A phenylalanine on a surface loop stood at the centre of the chosen site on a sulfur transfer protein from Ralstonia. An aspartate lay beside it, a short helix carrying a lysine and an arginine followed, and a patch of prolines and valines lay nearby. The binder was an antibody Fv. All structures and outcomes described here came from model predictions, and none from experiments.

Target sequence: MARTLRRARIARTCFAMTLNVTLNDLSLALPAGSTLADAIAFVTTTAAPQLQIAPPFAASVNGDFVPKARHAQHALRSGDRIALVQPVVGG

Starting Fv: VH: QVQLVESGGNVVQPGRSLRLSCTASGFTFSYSDFHWVRQAPDKGLEWVAIILTMFGVEFYADSVKGRFTISRDNSKDTLYLQMNSLRAEDTAVYYCAKDQEEGYSYAYMDVWGQGTTVTVSS VL: DIQMTQSPSTLSASVGDRVTITCRASQSIDDFLAWYQQKPGKAPKLLIYKASTLQSGVPSRFSGSGSGTEFTLTISGLQPDDFATYYCQQTSTSFTFGQGTKVEIK

Predicted complex (target, then binder):
């Protein structure tokens, strides 16, 4: 059963500016300068099970597909909407 | 030999629908990702759509979003492009193309079909 | 979308010439760029990916360079088979092509 993780927010408090993005209905606060790869790493390595999303997956930002090779170079902006999609079963 | 062959191009009026097919051979179709790319007469190339086979998701150029649907049938090794609400600016040669990498799309298209022609005229 | 602008639009050259085609992106695309060759009535052929990596089977007289917003395709020692139209494509997102550069025999 897929679960919507709305309102989950992990604050990374510091003196630097932060970015506020969504990832599959999950609200994230990330350091300024974060990339798509950074957001993905956060949700794939967190100790909080309800936030973990297991690879492999396809990624898009604001409805635009971002190839895996580009994830580390794709700069995020506040308000970005990230979608991760896992493989289909039985395909 | 690795091959892609498009079919289904035709002359149609604006507002009509058309379905293109692309049949693959010489490689494992179910492991590959595919694109549609079009070229209007005497114009350049325009990327249209990608289908990510492993994930069952599709992405589209803004110019066709909501009107075109890319899909596949693994039992027939065939890729499709359903084109609805056709417009004069959709007139083009349509190519199907294989993504270079299996399992990870990089959007480098290393195998192309020879194209099928769609003409939308009023 | 990221706009790709090629120059020149048309180029006249002789066999043996060194030909340079440029491609400029409206924003940084790092090295996520491909070059394609297309002859009349034929499908495009991938020449170069990741800005500078030569596709298997492509002659070494083709080379690509650049990163960020400015890229070049160079043909060293132009051959009769090289008279064609060349397209760049950004592969960062939405995968837009340049408008093409036609290389004609002088």
């Amino acid at each position: 059963m897929a679960r919507t993780l709305r309102r989950a927010r992990i604050a990374r408090t510091c003196f630097a500016m932060t970015l506020n993005v969504t990832l599959n209905d999950l609200s994230l606060a990330l350091p300024a300068g974060s990339t798509l790869a950074d957001a993905i790493a956060f949700v794939t390595t967190t100790a909080a099970p309800q936030l973990q999303i297991a690879p492999p997956f396809a990624a898009s930002v604001n409805g635009d597909f971002v190839p895996k090779a580009r994830h580390a170079q794709h700069a995020l902006r506040s308000g970005d909407r990230i979608a991760l999609v896992q493989p289909v079963v039985g395909g | 030999q690795v091959q892609l062959v498009e079919s289904g191009g035709n002359v149609v009026q604006p507002g009509r629908s058309l379905r293109l097919s692309c049949t693959a051979s010489g490689f494992t179709f179910s492991y590959s990702d595919f694109h549609w790319v079009r070229q209007a007469p005497d114009k350049g190339l325009e990327w249209v759509a990608i289908i990510l086979t492993m994930f069952g998701v599709e992405f589209y150029a803004d110019s066709v979003k909501g009107r075109f649907t890319i899909s596949r049938d693994n039992s027939k090794d065939t890729l499709y492009l359903q084109m609805n609400s056709l417009r004069a600016e959709d007139t083009a040669v349509y190519y199907c193309a294989k993504d270079q990498e299996e399992g990870y799309s990089y959007a480098y298209m290393d195998v192309w079909g020879q194209g099928t022609t769609v003409t939308v005229s009023s | 979308d990221i706009q790709m602008t090629q120059s020149p639009s048309t180029l006249s050259a002789s066999v043996g010439d060194r030909v340079t085609i440029t491609c400029r992106a409206s924003q940084s695309i790092d090295d996520f760029l491909a070059w394609y060759q297309q002859k009349p009535g034929k499908a495009p052929k991938l020449l170069i990916y990741k800005a500078s990596t030569l596709q298997s089977g492509v002659p070494s007289r083709f080379s690509g360079s650049g990163s960020g917003t400015e890229f070049t395709l160079t043909i060293s020692g132009l051959q009769p088979d090289d008279f064609a139209t060349y397209y760049c494509q950004q592969t960062s997102t939405s995968f837009t092509f340049g408008q093409g550069t036609k290389v004609e025999i002088k």

Numbering ran sequentially along each chain. H: and L: mark the antibody's heavy and light chains, and residues without a prefix belong to the target.

At the outset, that phenylalanine, F65, was surrounded by H:I50, H:L52, H:F59, H:S105 and L:F95. In CDR-H2, H:F55 covered P56 to A58 and V85 to P87, while CDR-H3 and the light chain faced the helix. Each step applied mutations to the reference, the best design up to that point, and was judged against it.

Step 1 combined H:M54V and L:S92E. The methionine had rested on P87, its backbone hydrogen-bonded to that of V88, and the serine had touched and hydrogen-bonded to R70. The pair was predicted to diminish binding severely and was dropped. The variant could not be placed reliably on the target. Glutamate near arginine looked reasonable on paper, but it may have been too large, or the short, branched valine may have fitted P87 poorly.

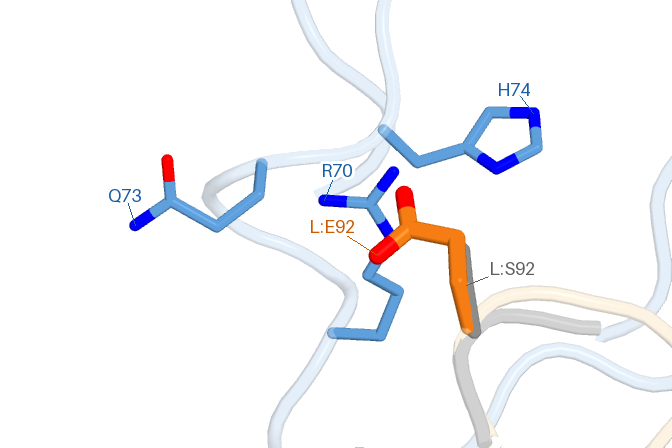
L:S92E is overlaid on the reference pose near R70, Q73 and H74, with the old side chain gray, the new one orange and target residues blue. Here and below, any dashes link polar atoms that lie close in one sampled model; the discussion ignores those that don't recur across predictions.

Step 2 tried H:F59N, replacing a ring that lay against S60 and F65. The modelled interface deteriorated sharply, so the starting design remained the reference. No dependable binding geometry emerged. A small polar amide probably could not supply the broad nonpolar face that the ring had offered F65.

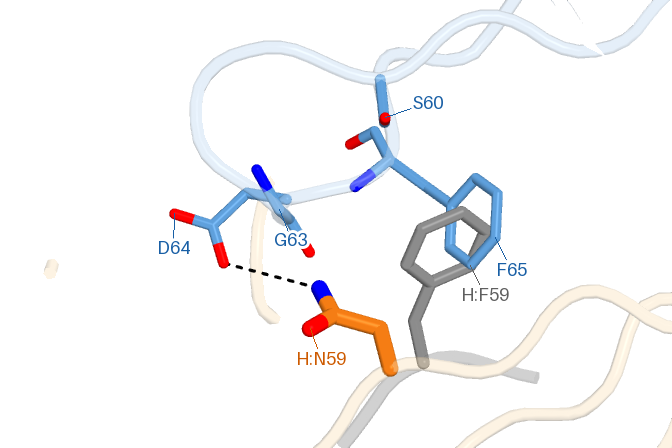
H:F59N is shown with S60, G63, D64 and F65.

In step 3, H:S105E changed a CDR-H3 serine that touched F65. This was computed to be favorable and became the reference. The glutamate lay along K68 and formed a backbone-to-backbone hydrogen bond with A69. Its length and negative charge plausibly suited the long, positive lysine.

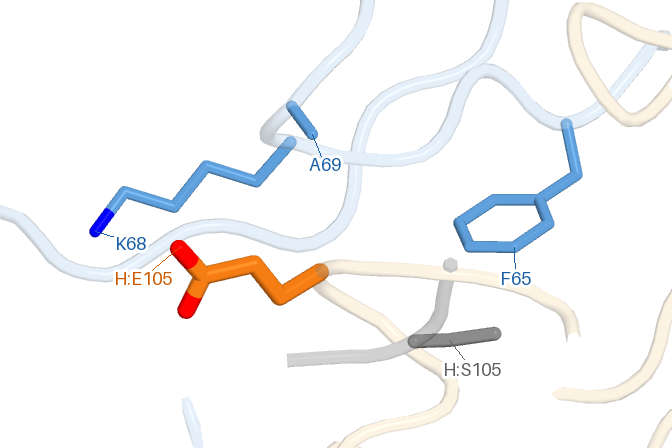
H:S105E is shown with F65, K68 and A69.

Step 4 made L:F32M in CDR-L1, where the ring had met A69, R70 and Q73. The modelled interaction got stronger, and the mutation was kept. Methionine retained A69 and R70, gave up Q73 and reached P67. A flexible nonpolar chain may have followed the start of the helix better than a rigid ring.

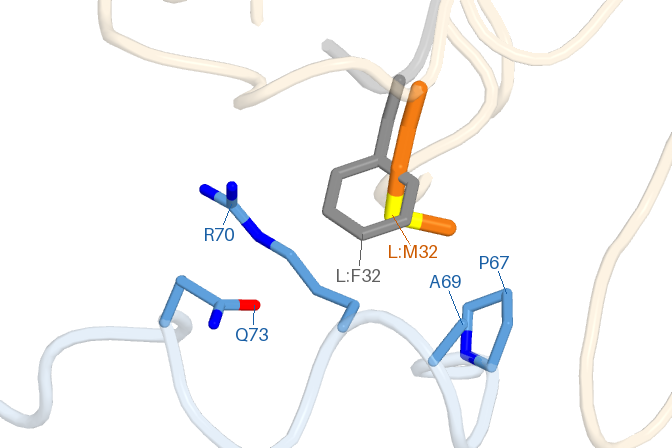
L:F32M is shown with P67, A69, R70 and Q73.

Step 5 introduced H:M54E at the methionine that contacted P87 and V88. It was predicted to be highly damaging and was discarded. The complex no longer had a trustworthy arrangement. Glutamate has a similar shape but would bring a charge against a nonpolar proline. Together with step 1, this suggested a preference for a long, uncharged side chain.

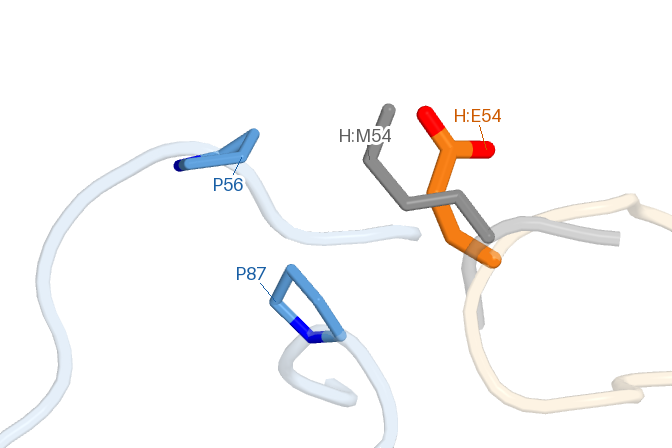
H:M54E is overlaid on the reference pose beside P56 and P87.

Step 6, H:E102D, shortened a CDR-H3 residue that had no persistent contact with the target. The mutation was predicted to be tolerated, with essentially no change, and the reference stayed. Aspartate made no lasting contact either, which probably explained the indifference.

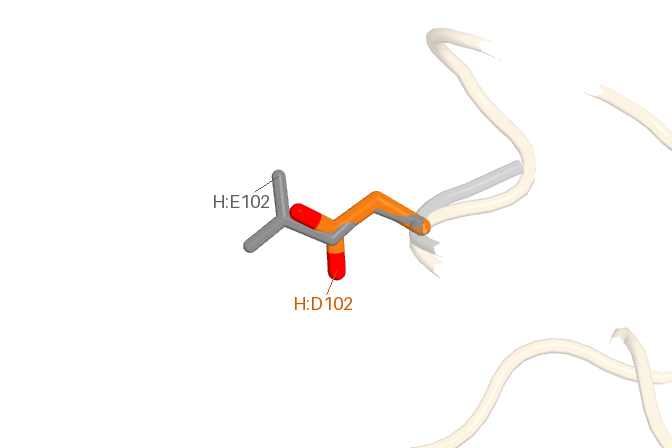
H:E102D is shown with no target residue close enough to draw.

Step 7 paired H:T53V with L:S92T. The heavy-chain threonine had only grazed V88, while the serine sat against R70. Predicted binding diminished greatly, and neither mutation was retained. The variant's position on the target was uncertain. Both changes looked conservative, but one removed a hydroxyl from CDR-H2 and the other added a methyl beside R70, and either could have been responsible.

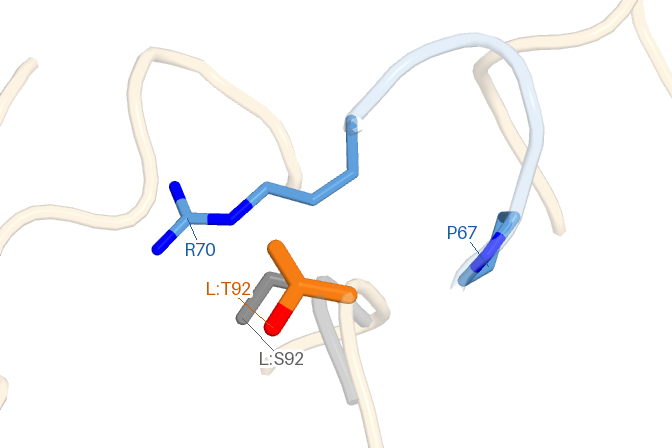
L:S92T is overlaid on the reference pose near P67 and R70.

Step 8 tested H:T53A alone, at the same threonine on the fringe of V88. It was computed to be strongly unfavorable and was set aside. Again no reliable complex formed, a result that so slight a contact did not explain. Since alanine and valine both lack the hydroxyl, that group may have helped shape the loop presenting H:M54 and H:F55.

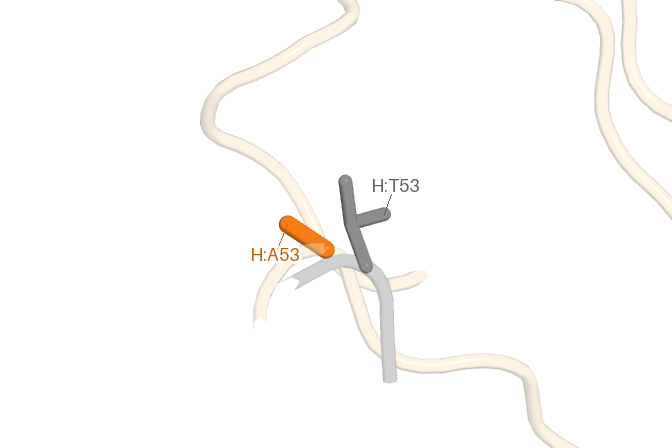
H:T53A is overlaid on the reference pose, with no target residue close enough to draw.

Step 9 brought L:I29Y and L:D30Q. The isoleucine had just brushed R70, and the aspartate had formed a salt bridge with R70 and touched Q73. The modelled interaction got much weaker, leaving the reference as it was. Tyrosine found no stable contact, and glutamine kept only Q73. Elsewhere, H:Y104 gained contact with F65, but L:T93 lost its hydrogen bond to the F65 backbone. The missing charge pair, a loop distorted by tyrosine, or both could have caused the decline.

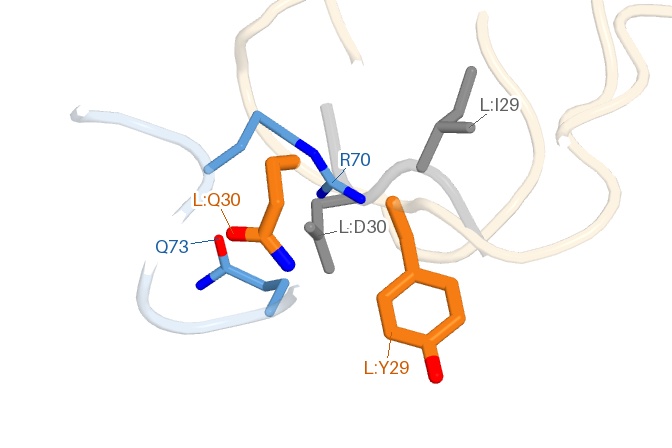
L:D30Q and L:I29Y are shown with R70 and Q73.

In step 10, H:G103P accompanied H:E105D. The glycine had lightly touched F65 and P67, while the glutamate lay against K68 and made backbone hydrogen bonds with K68 and A69. The modelled interface deteriorated badly, and both were abandoned. Proline had no steady contact, and aspartate merely skimmed A69. H:I50 also lost F65, and L:F95 lost P67. Such scattered losses suggested that a stiffer loop, a shorter acid or both had shifted the fit.

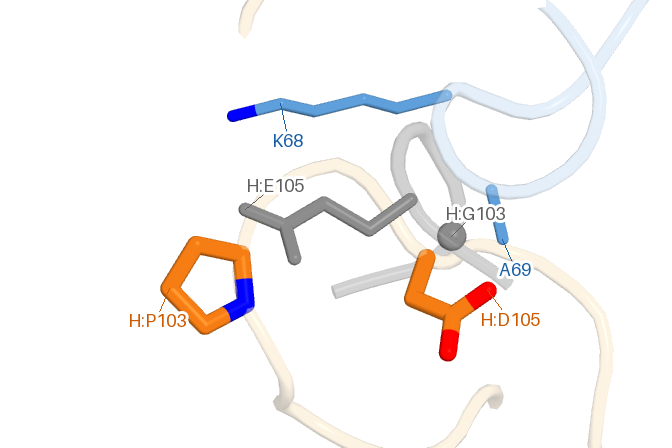
H:E105D and H:G103P are shown with K68 and A69.

Step 11 repeated H:F59N on the current reference, where the ring touched S60, G63, D64 and F65. Once more it was predicted to be severely damaging and was rejected. The placement was again unreliable. The improvements elsewhere had apparently not made this ring dispensable.

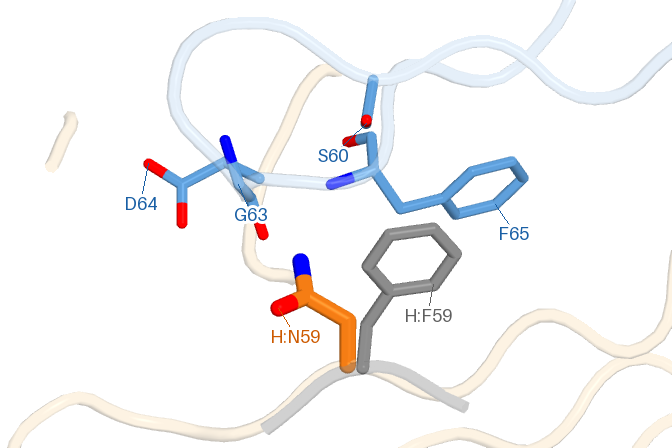
H:F59N is overlaid on the reference pose with S60, G63, D64 and F65.

Step 12 joined H:Y104A to H:E105D. The tyrosine had contacted P56 and K68, with a backbone hydrogen bond to K68, and the glutamate had held K68 and A69 as before. The combination was computed to be unfavorable and was not adopted. Alanine kept the backbone bond and touched F65, but lost the packing against P56 and K68. Aspartate still touched K68 but retained only the A69 hydrogen bond, while L:S92 gained a hydrogen bond to R70. The smaller side chains probably covered this surface less well, though their effects could not be separated.

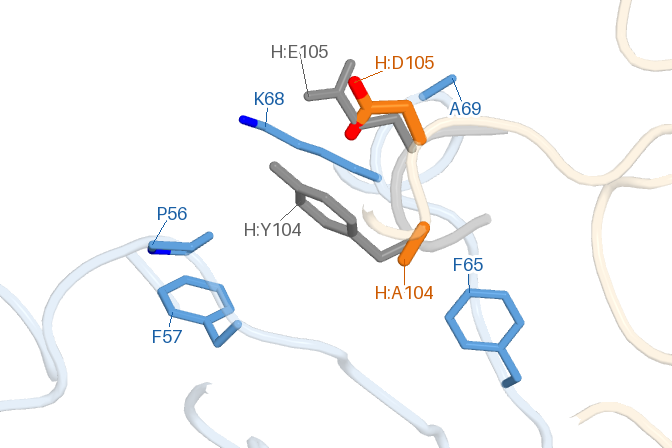
H:Y104A and H:E105D are shown with P56, F57, F65, K68 and A69.

Step 13 made H:G56N and L:S94K. The glycine had been in marginal contact with V88, and the serine with D64 and F65. Together they were predicted to boost binding, and both entered the reference. Asparagine settled against V88, and lysine lay against D64 and formed a salt bridge with it. Charge pairing was an appealing explanation, but the asparagine may also have contributed.

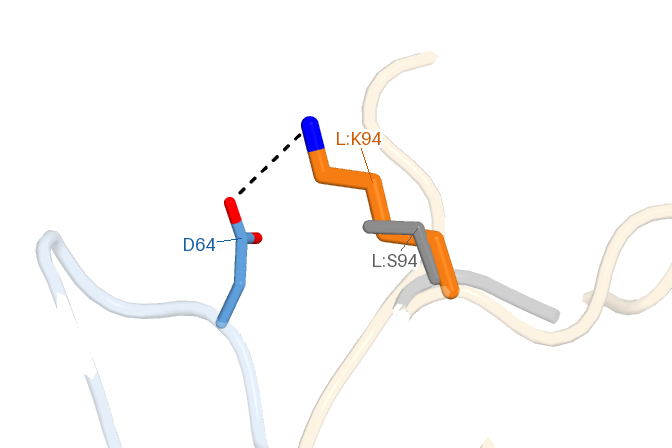
L:S94K is shown with D64.

Step 14, H:V57W, enlarged a CDR-H2 residue that then made only glancing contact with A58. The modelled interaction became far weaker, so valine stayed. No credible placement was found. The indole was probably too bulky for the space beside the target's strands.

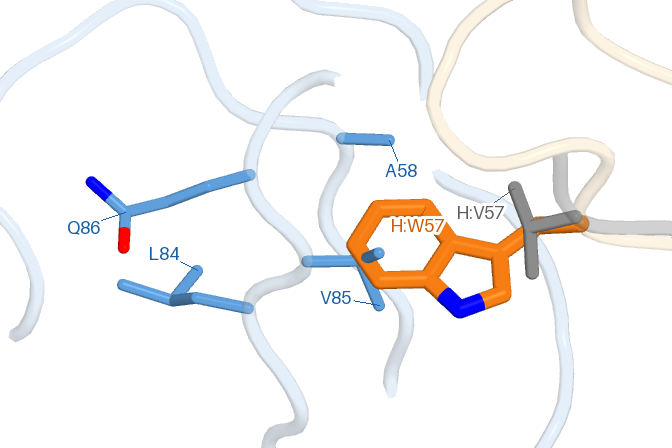
H:V57W is overlaid on the reference pose near A58, L84, V85 and Q86.

Step 15 combined H:F59Y and L:K94F. The phenylalanine had covered S60, D64 and F65, and the lysine had been salt-bridged to D64. This was computed to be very unfavorable, and neither was carried forward. The binding geometry was left unresolved. Removing the positive charge ruled out that salt bridge, and the tyrosine hydroxyl may have crowded the loop, but neither mutation was tested alone.

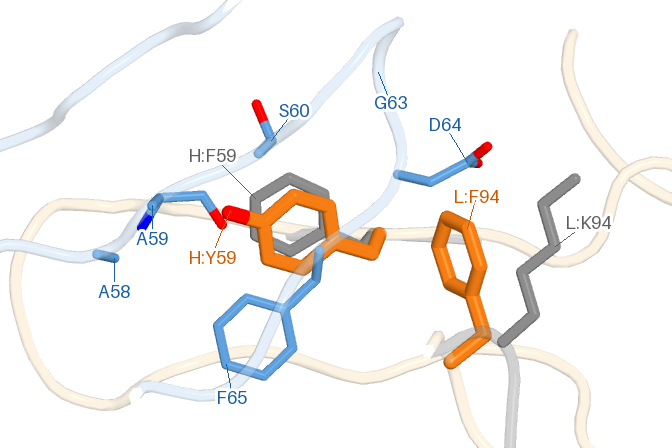
H:F59Y and L:K94F are overlaid on the reference pose with A58, A59, S60, G63, D64 and F65.

Step 16 introduced H:Y108L and L:T93L. The tyrosine had no sustained target contact, and the threonine had hydrogen-bonded to the F65 backbone. The modelled interface improved, and this variant became the reference. H:L108 remained out of contact, whereas L:L93 exchanged the hydrogen bond for packing against R70 and H74. L:S92 traded packing on R70 for a hydrogen bond to it, H:Y106 lost A69, and the L:S28 backbone lost a hydrogen bond to R70. The new nonpolar contact may have outweighed these losses, although an indirect effect of H:Y108L remained possible.

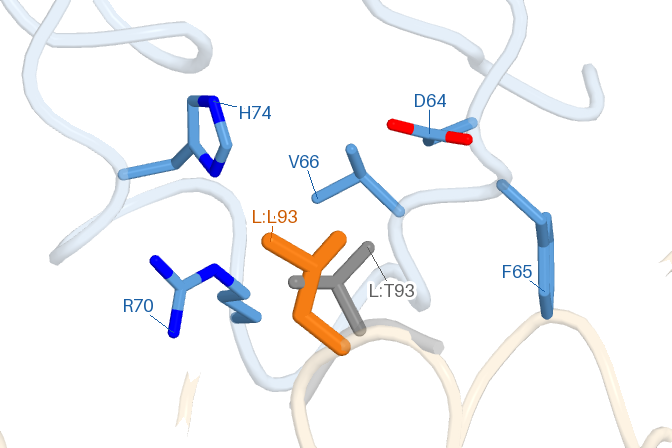
L:T93L is shown with D64, F65, V66, R70 and H74.

That variant was the best overall, carrying H:G56N, H:S105E, H:Y108L, L:F32M, L:T93L and L:S94K. Its predicted binding was far better than that of the start, and its interface was modelled with confidence.

Final Fv: VH: QVQLVESGGNVVQPGRSLRLSCTASGFTFSYSDFHWVRQAPDKGLEWVAIILTMFNVEFYADSVKGRFTISRDNSKDTLYLQMNSLRAEDTAVYYCAKDQEEGYEYALMDVWGQGTTVTVSS VL: DIQMTQSPSTLSASVGDRVTITCRASQSIDDMLAWYQQKPGKAPKLLIYKASTLQSGVPSRFSGSGSGTEFTLTISGLQPDDFATYYCQQTSLKFTFGQGTKVEIK

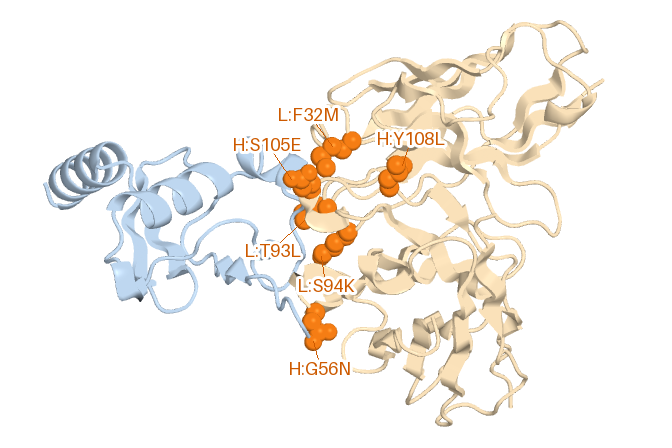
The whole final complex is shown with the target pale blue, the binder pale orange and the side chains that differ from the start as orange spheres.

Overall, the predictions favored a nonpolar enclosure for F65, formed by H:I50, H:L52, H:F59, H:Y104 and L:F95, with particular support for phenylalanine at H:59. Over the proline and valine patch, they favored long, uncharged H:M54 beside aromatic H:F55, with threonine at H:53 and a compact residue at H:57.

Around this core, the preferred designs matched the target's charges: H:E105 finally formed a salt bridge with K68, and L:K94 and framework H:K65 each formed one with D64. Along the helix, they used aliphatic L:M32 and L:L93 together with small polar L:S92. They also kept L:D30, which ended up hydrogen-bonded to Q73 in place of its earlier salt bridge to R70.

The clearest things to avoid, according to the predictions, were a small polar residue at H:59, an acid at H:54, alanine at H:53 and a bulky ring at H:57. Enlarging L:S92, altering L:I29 and L:D30, removing the L:K94 charge, and stiffening CDR-H3 or trimming its contact residues also looked risky, though that evidence came only from paired mutations.